Designing a minibinder against a Carnobacterium DUF2507 protein

A tryptophan on one of the target's helices, with glutamates a turn away on either side, was the most distinctive residue of this site. The target was a DUF2507 domain-containing protein from Carnobacterium, possibly just one domain of it, and the binder had 69 residues. Nothing here was made or assayed, so every structure and binding effect is a prediction.

Target sequence: MTKQKTTIDLNIFEENSPLLGQTLLRDVLIPNLLGNETNEILYWAGKELARQYPLSCIEDTILFFEKASFGTLVLSKHSDHNIIYRLIGAHVEKRIKNVESVSFNLEAGFLAEQIQQQEMKYTEAFFEIDTRKRTVTITLKQDTKDLEPIEQANPFFTLTRKDDLLDK

Starting binder: GLERLRQRLKPYLVRYFAHLARSERGARTPEFKARIERIAGSVATNIIGKARDSPAALRAIDSFLRRVE

Computed backbone of the complex, before any changes:
């Protein structure tokens, strides 16, 4: 009955921007295929991505966010059961401004799984959008209960850092 | 028909989504399994609905399902 389509003004991207293709795939094509369940499925897909590219520490996770153009993660609060990151950046702002019902659950699921594996505590996450600031808050909730055994343990993926290249 | 194809697609999606969600807290509970089945049904309906007027898309789905069944 209702034809809800994600429509994006593609002229918001600079010439030759690689982010146009990423936005078309994740904000137009994927939601068209998955329909109303897109947000929930993206959270699970983010966890699977983290299992394929497990990172050994939060610094590498932040670097991954930069390399993947997910945005810049900035720690906002850290307590015993709650961790709060802000996700910021020009591409984040463009997606919030231009994509109806934009989802950051891929990022939330990825971050939840990375932190769960790094700290060995059950960790789940949710995102919230601040439409005035055009930023995202990712809130991670942790259990003090020991993590049940994880079926798979892929070796940690090593990211090449910019500083490593410059220190030659 | 379309309903038969949808009913074949749903069990595959249940297995796939359960695999994706396997590390989530409560993933083994009956409540979580029911959530997976509801979501898989919704996605199957959406995919078949978008493919309904394309014999080539429907054949591709059928061929895929034969390979994974």
């Amino acid at each position: 009955m209702t034809k809800q389509k994600t429509t994006i003004d593609l002229n918001i991207f600079e010439e030759n921007s690689p982010l146009l293709g990423q936005t078309l795939l994740r904000d137009v094509l994927i939601p068209n295929l998955l329909g109303n369940e897109t947000n929930e499925i993206l959270y699970w897909a983010g966890k699977e991505l983290a299992r394929q590219y497990p990172l050994s520490c939060i610094e590498d996770t932040i670097l991954f966010f930069e390399k993947a153009s997910f945005g810049t993660l900035v720690l906002s609060k850290h307590s015993d059961h709650n961790i709060i990151y802000r996700l910021i950046g020009a591409h984040v702002e463009k997606r919030i401004k231009n994509v109806e019902s934009v989802s950051f659950n891929l990022e939330a699921g990825f971050l939840a799984e990375q932190i769960q594996q790094q700290e060995m505590k059950y960790t789940e996450a949710f995102f919230e959008i601040d439409t005035r600031k055009r930023t995202v808050t990712i809130t991670l909730k942790q259990d003090t209960k020991d993590l049940e055994p994880i079926e798979q343990a892929n070796p940690f993926f090593t990211l090449t850092r910019k500083d490593d290249l410059l220190d030659k | 028909g379309l309903e038969r194809l949808r009913q074949r697609l749903k069990p595959y999606l249940v297995r796939y989504f359960a695999h994706l969600a396997r590390s989530e807290r409560g993933a083994r509970t009956p409540e979580f399994k029911a959530r997976i089945e509801r979501i898989a049904g919704s996605v199957a309906t959406n995919i078949i609905g978008k493919a309904r007027d394309s014999p080539a898309a429907l054949r591709a789905i059928d061929s895929f399902l034969r390979r994974v069944e």

In the starting model, the binder's Phe17, Leu20 and Ala21 (helix 1) and Phe32, Ile36 and Ile39 (helix 2) gathered around the target's Trp44. The loop between those helices met the target's Arg51, Glu113, Glu124 and Asp143. Each step made one or more substitutions in the running best.

1. For this binder, N46R was predicted to help binding. Asn46, on helix 2, had hydrogen-bonded to the backbone of the target's Asn32 and Leu33. Arginine kept the Asn32 bond and lay against the target's Leu34 and Gly35, probably gaining because its long side chain could cover surface while still donating a hydrogen bond. It was carried forward.

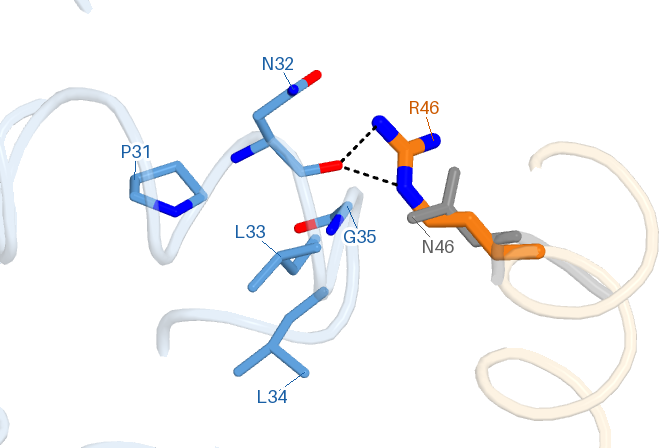
N46R beside target residues Pro31 to Gly35, with the old side chain gray, the new one orange and the target's residues blue. Dashes in these pictures mark polar contacts in a single prediction; a bond that most other predictions lack is treated as absent in the text.

2. The model said that L20F, S23G and S42A together greatly weakened the interface, and they were dropped. The variant could not be placed reliably, so only the old contacts offered clues. Leu20 had rested on the target's Trp44 and Glu48, while Ser23 had hydrogen-bonded to the target's Arg51 and Glu113, and Ser42 to its Glu37. A bulky ring may have crowded the first site, or the lost hydroxyls may have mattered.

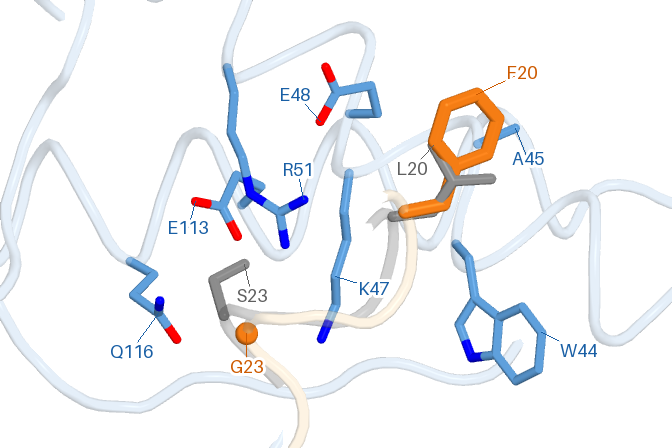
L20F and S23G near the target's Trp44, Glu48, Arg51, Glu113 and Gln116.

3. Carrying H19R and E24M, the modelled complex appeared more stable than the running best. His19, on helix 1, had only grazed the target, whereas arginine formed a salt bridge with the target's Glu48 and a backbone hydrogen bond to its Arg51. In the loop, Glu24 had hydrogen-bonded to the target's Trp44 but sat close to its similarly charged Glu124. Methionine gave up that bond, removed the likely repulsion and settled against the target's Tyr43, Lys47 and Glu124. Either change could have accounted for the gain, and both were kept.

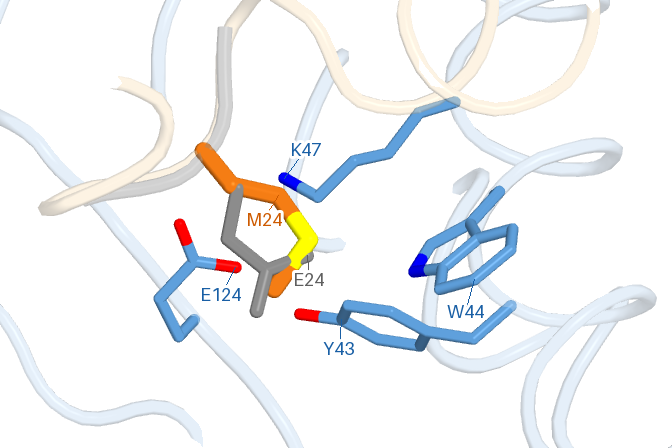
E24M among the target's Tyr43, Trp44, Lys47 and Glu124.

4. With L20V, I39V and R46K, the predicted affinity was far below that of the running best. The shorter valines still touched the target's Trp44, but Val20 no longer reached its Glu48, nor Val39 its Glu40. Lys46 lay along the target's Leu33 to Gly35 without arginine's bond to the Asn32 backbone. Fresh packing by the binder's Met24 and Arg25 evidently did not compensate, and the set was discarded with no single substitution identifiable as the cause.

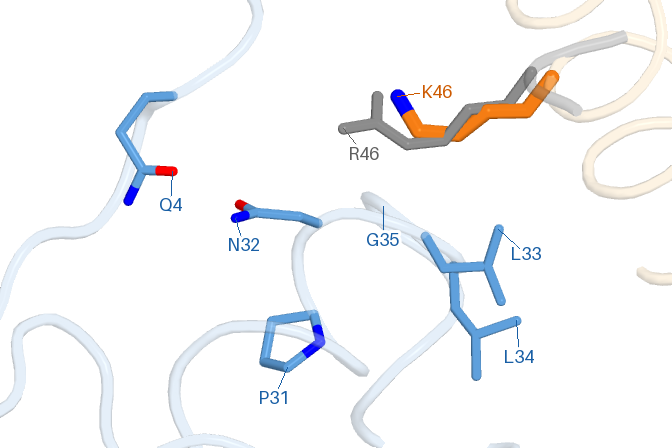
R46K beside the target's Gln4 and Pro31 to Gly35.

5. For this binder, A21W was expected to hinder binding severely, and Ala21 stayed. Its methyl group, on helix 1, had sat directly against the target's Trp44. With tryptophan there, no convincing binding mode emerged, most likely because the snug contact left no room for another indole.

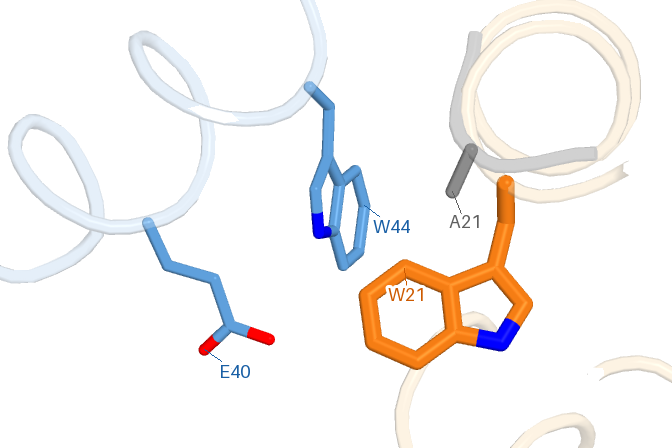
A21W near the target's Glu40 and Trp44.

6. In the model, R46E weakened the interface, so arginine was retained. Glutamate merely brushed the target's Leu33 and Gly35, losing the Leu34 packing and the bond to the Asn32 backbone, although the binder's Lys50 now bonded to that backbone. A carboxylate is shorter and cannot donate a hydrogen bond, which plausibly made it a poor partner for this stretch.

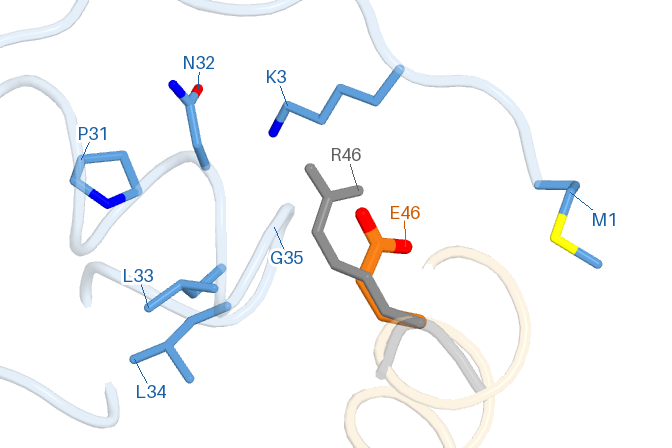
R46E with the target's Met1, Lys3 and Pro31 to Gly35.

7. Carrying M24N, R25K and F32L, the predicted complex looked less stable than the running best. Asn24 gained a hydrogen bond to the target's Lys47 but lost methionine's contact with Tyr43. Leu32, on helix 2, scarcely reached the target's Trp44, which phenylalanine had lain against. Lys25 reproduced arginine's contacts, including the salt bridge to the target's Asp143. Thinner packing on the aromatic residues seemed the likelier explanation, and none of the substitutions was kept.

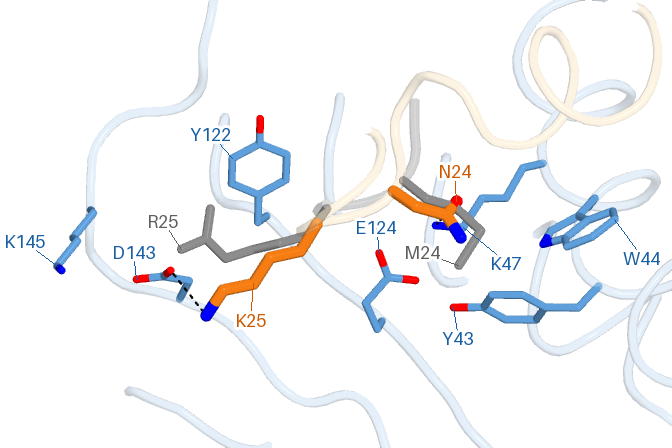
M24N and R25K near the target's Tyr43, Trp44, Lys47, Tyr122, Glu124 and Asp143.

8. The variant with R4E, L20M and S23T seemed, by prediction, to have higher affinity than the running best. Position 4 made no lasting target contact before or after. Met20 kept leucine's contacts and also reached the target's Ala45, as a flexible, unbranched chain might. Thr23 preserved serine's hydrogen bonds and, with its extra methyl, added packing on the target's Arg51, Glu113 and Glu151. The binder's Arg22 also gained a salt bridge to that Glu151 and Arg25 touched the target's Leu147, while Lys50 let go of the target's Asn32. The substitutions went forward together, their separate contributions unknown.

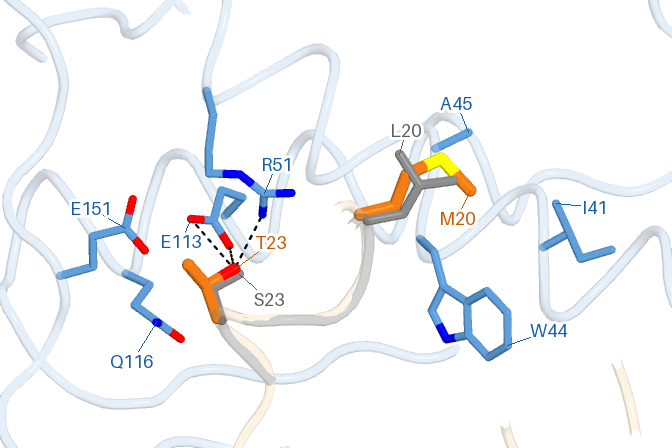
L20M and S23T near the target's Trp44, Ala45, Arg51, Glu113, Gln116 and Glu151.

9. For this binder, R25K alone was computed to be roughly binding-neutral. Lysine packed less against the target's Asp143 but kept the salt bridge to it, along with the contacts to Tyr122, Glu124 and Leu147. Either long cation apparently served in this loop position, which pointed to the other substitutions as the source of the loss in step 7. Arg25 remained.

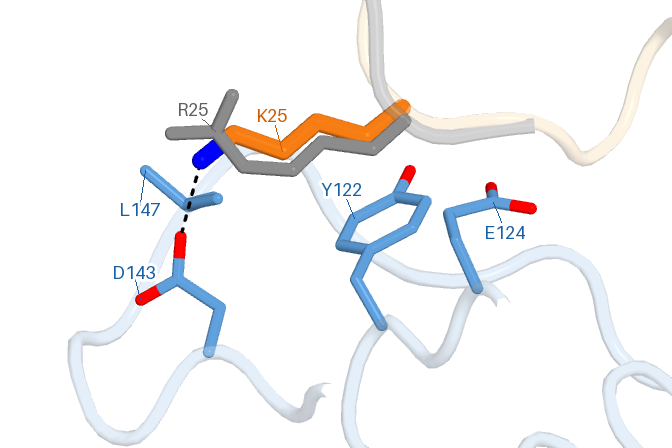
R25K among the target's Tyr122, Glu124, Asp143 and Leu147.

10. The model said that Y16L left the interface essentially intact. Neither side chain at this helix 1 position engaged the target steadily. The binder's Lys50 regained its contact with the target's Asn32, to no evident benefit, and Tyr16 stayed.

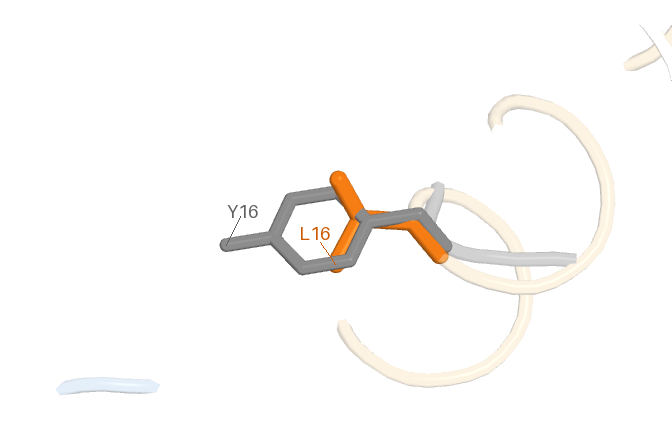
Y16L, with no target residue close enough to draw.

11. Carrying R52A, the modelled complex appeared about as stable as the running best. Arg52, on helix 2, had no persistent target contact and alanine made none, so the lost charge presumably mattered little. The substitution was not adopted.

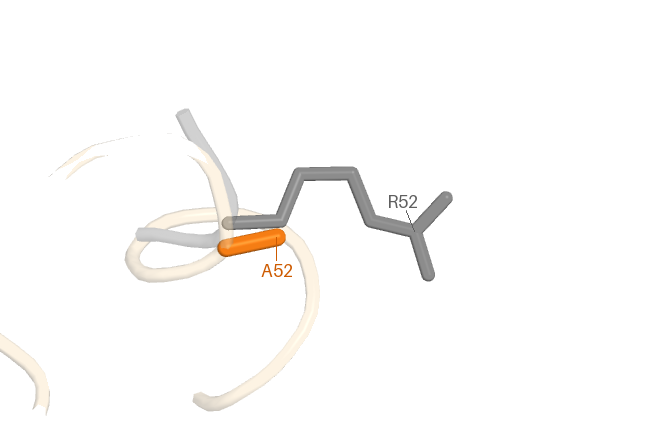
R52A, with no target residue near enough to show.

12. With R25K, T29S and K33Q, the predicted affinity seemed much the same as that of the running best, which was retained. Positions 29 and 33 stayed clear of the target. Lys25 held on to the target's Tyr122 and the Asp143 salt bridge but lost Glu124 and Leu147. The binder's Arg19 and Arg28 also lost their salt bridges to the target's Glu48 and Glu148, respectively. The contacts did not explain why so little changed, though those bridges may have been worth little.

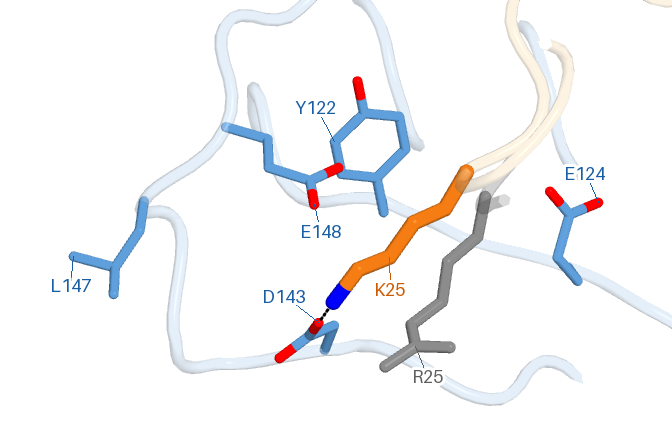
R25K with the target's Tyr122, Glu124, Asp143, Leu147 and Glu148.

13. For this binder, F17Y with A21E was predicted to hinder binding badly, and the pair was rejected. Phe17 had nestled against the target's Ile41 and Trp44, with Ala21 also on that tryptophan. The variant found no dependable placement. A hydroxyl in the nonpolar contact could have been costly, as could a larger, charged side chain near the target's Glu40. The latter would fit the tight space inferred in step 5.

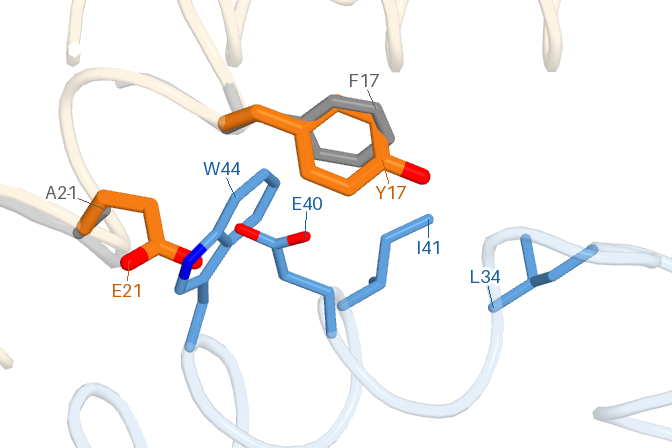
F17Y and A21E laid onto the earlier design's pose, near the target's Leu34, Glu40, Ile41 and Trp44.

14. In the model, T29S on its own left the interface much as it was. Neither threonine nor serine at this loop position held any contact with the target, so removing a methyl probably cost nothing there. Thr29 was left in place.

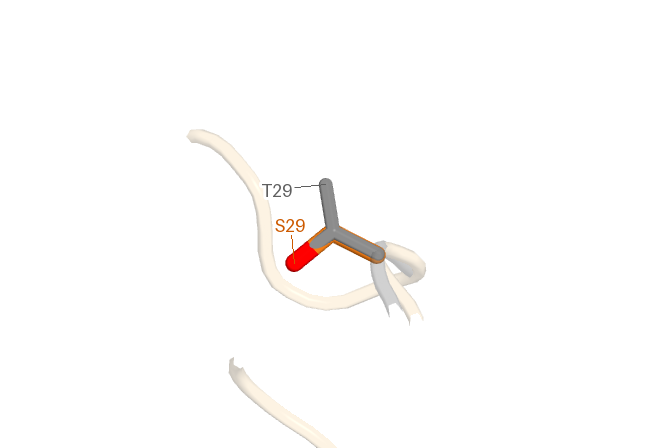
T29S, with no target residue within drawing range.

15. Carrying I39W, the computed complex appeared far less stable than the running best. Ile39, on helix 2, had fitted among the target's Glu37, Glu40, Ile41 and Trp44. The tryptophan variant gave no trustworthy arrangement of the partners, suggesting that the ring overfilled this space, and isoleucine stayed.

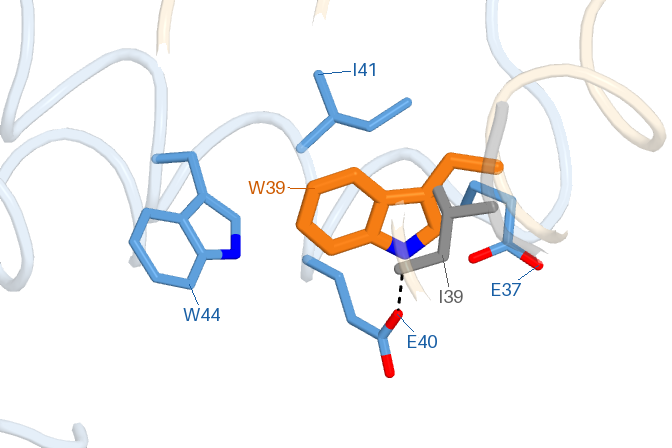
I39W among the target's Glu37, Glu40, Ile41 and Trp44.

16. Seemingly, the R35W variant's predicted affinity was lower than that of the running best. Arg35, on helix 2, had formed a salt bridge with the target's Glu40. Tryptophan packed against Glu40 and Trp44 but could not pair with the charge, and the binder's Phe32 lost its own contact with that target tryptophan. The new ring probably traded away more than it added, and it was not kept.

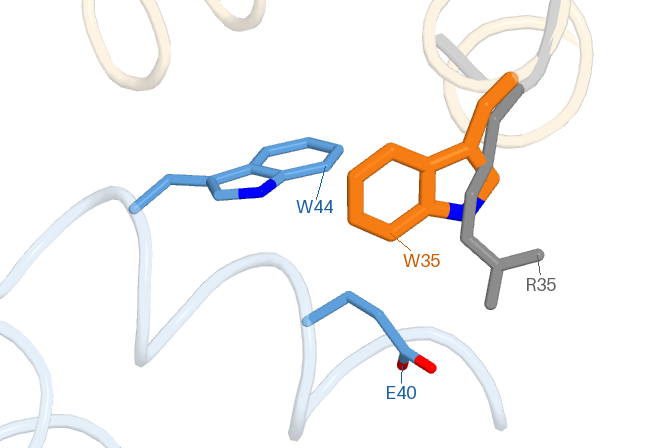
R35W beside the target's Glu40 and Trp44.

The best design overall was the one from step 8, carrying R4E, H19R, L20M, S23T, E24M and N46R. It was predicted to bind far better than the starting binder, with a confidently modelled interface.

Final binder: GLEELRQRLKPYLVRYFARMARTMRGARTPEFKARIERIAGSVATRIIGKARDSPAALRAIDSFLRRVE

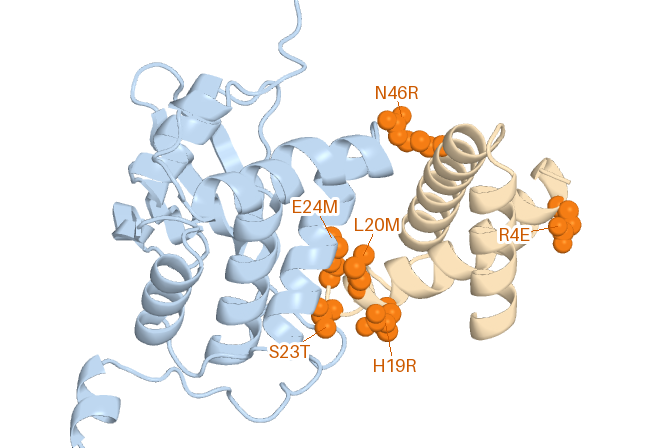
The whole final complex, with the target pale blue, the binder pale orange and the side chains that differ from the start as orange spheres.

The predictions favored a close, nonpolar fit around the target's Trp44, supplied by the binder's Phe17, Met20, Ala21, Phe32, Ile36 and Ile39, with position 21 small and position 39 a medium-sized aliphatic. In the loop they favored, within combined changes, a hydroxyl at 23 for the target's Arg51 and Glu113 and methionine at 24 against its Tyr43 and Lys47. Around the edge they favored cations: Arg35 for the target's Glu40, Arg46 for its backbone at Asn32, arginine or lysine at 25 for its Asp143 and, less certainly, Arg19 for its Glu48. They argued against tryptophan at 21, 35 or 39, glutamate at 46, and combinations that shortened the side chains around the target's Trp44. The substitutions tried at binder positions 16, 29, 33 and 52, away from the target, made little predicted difference.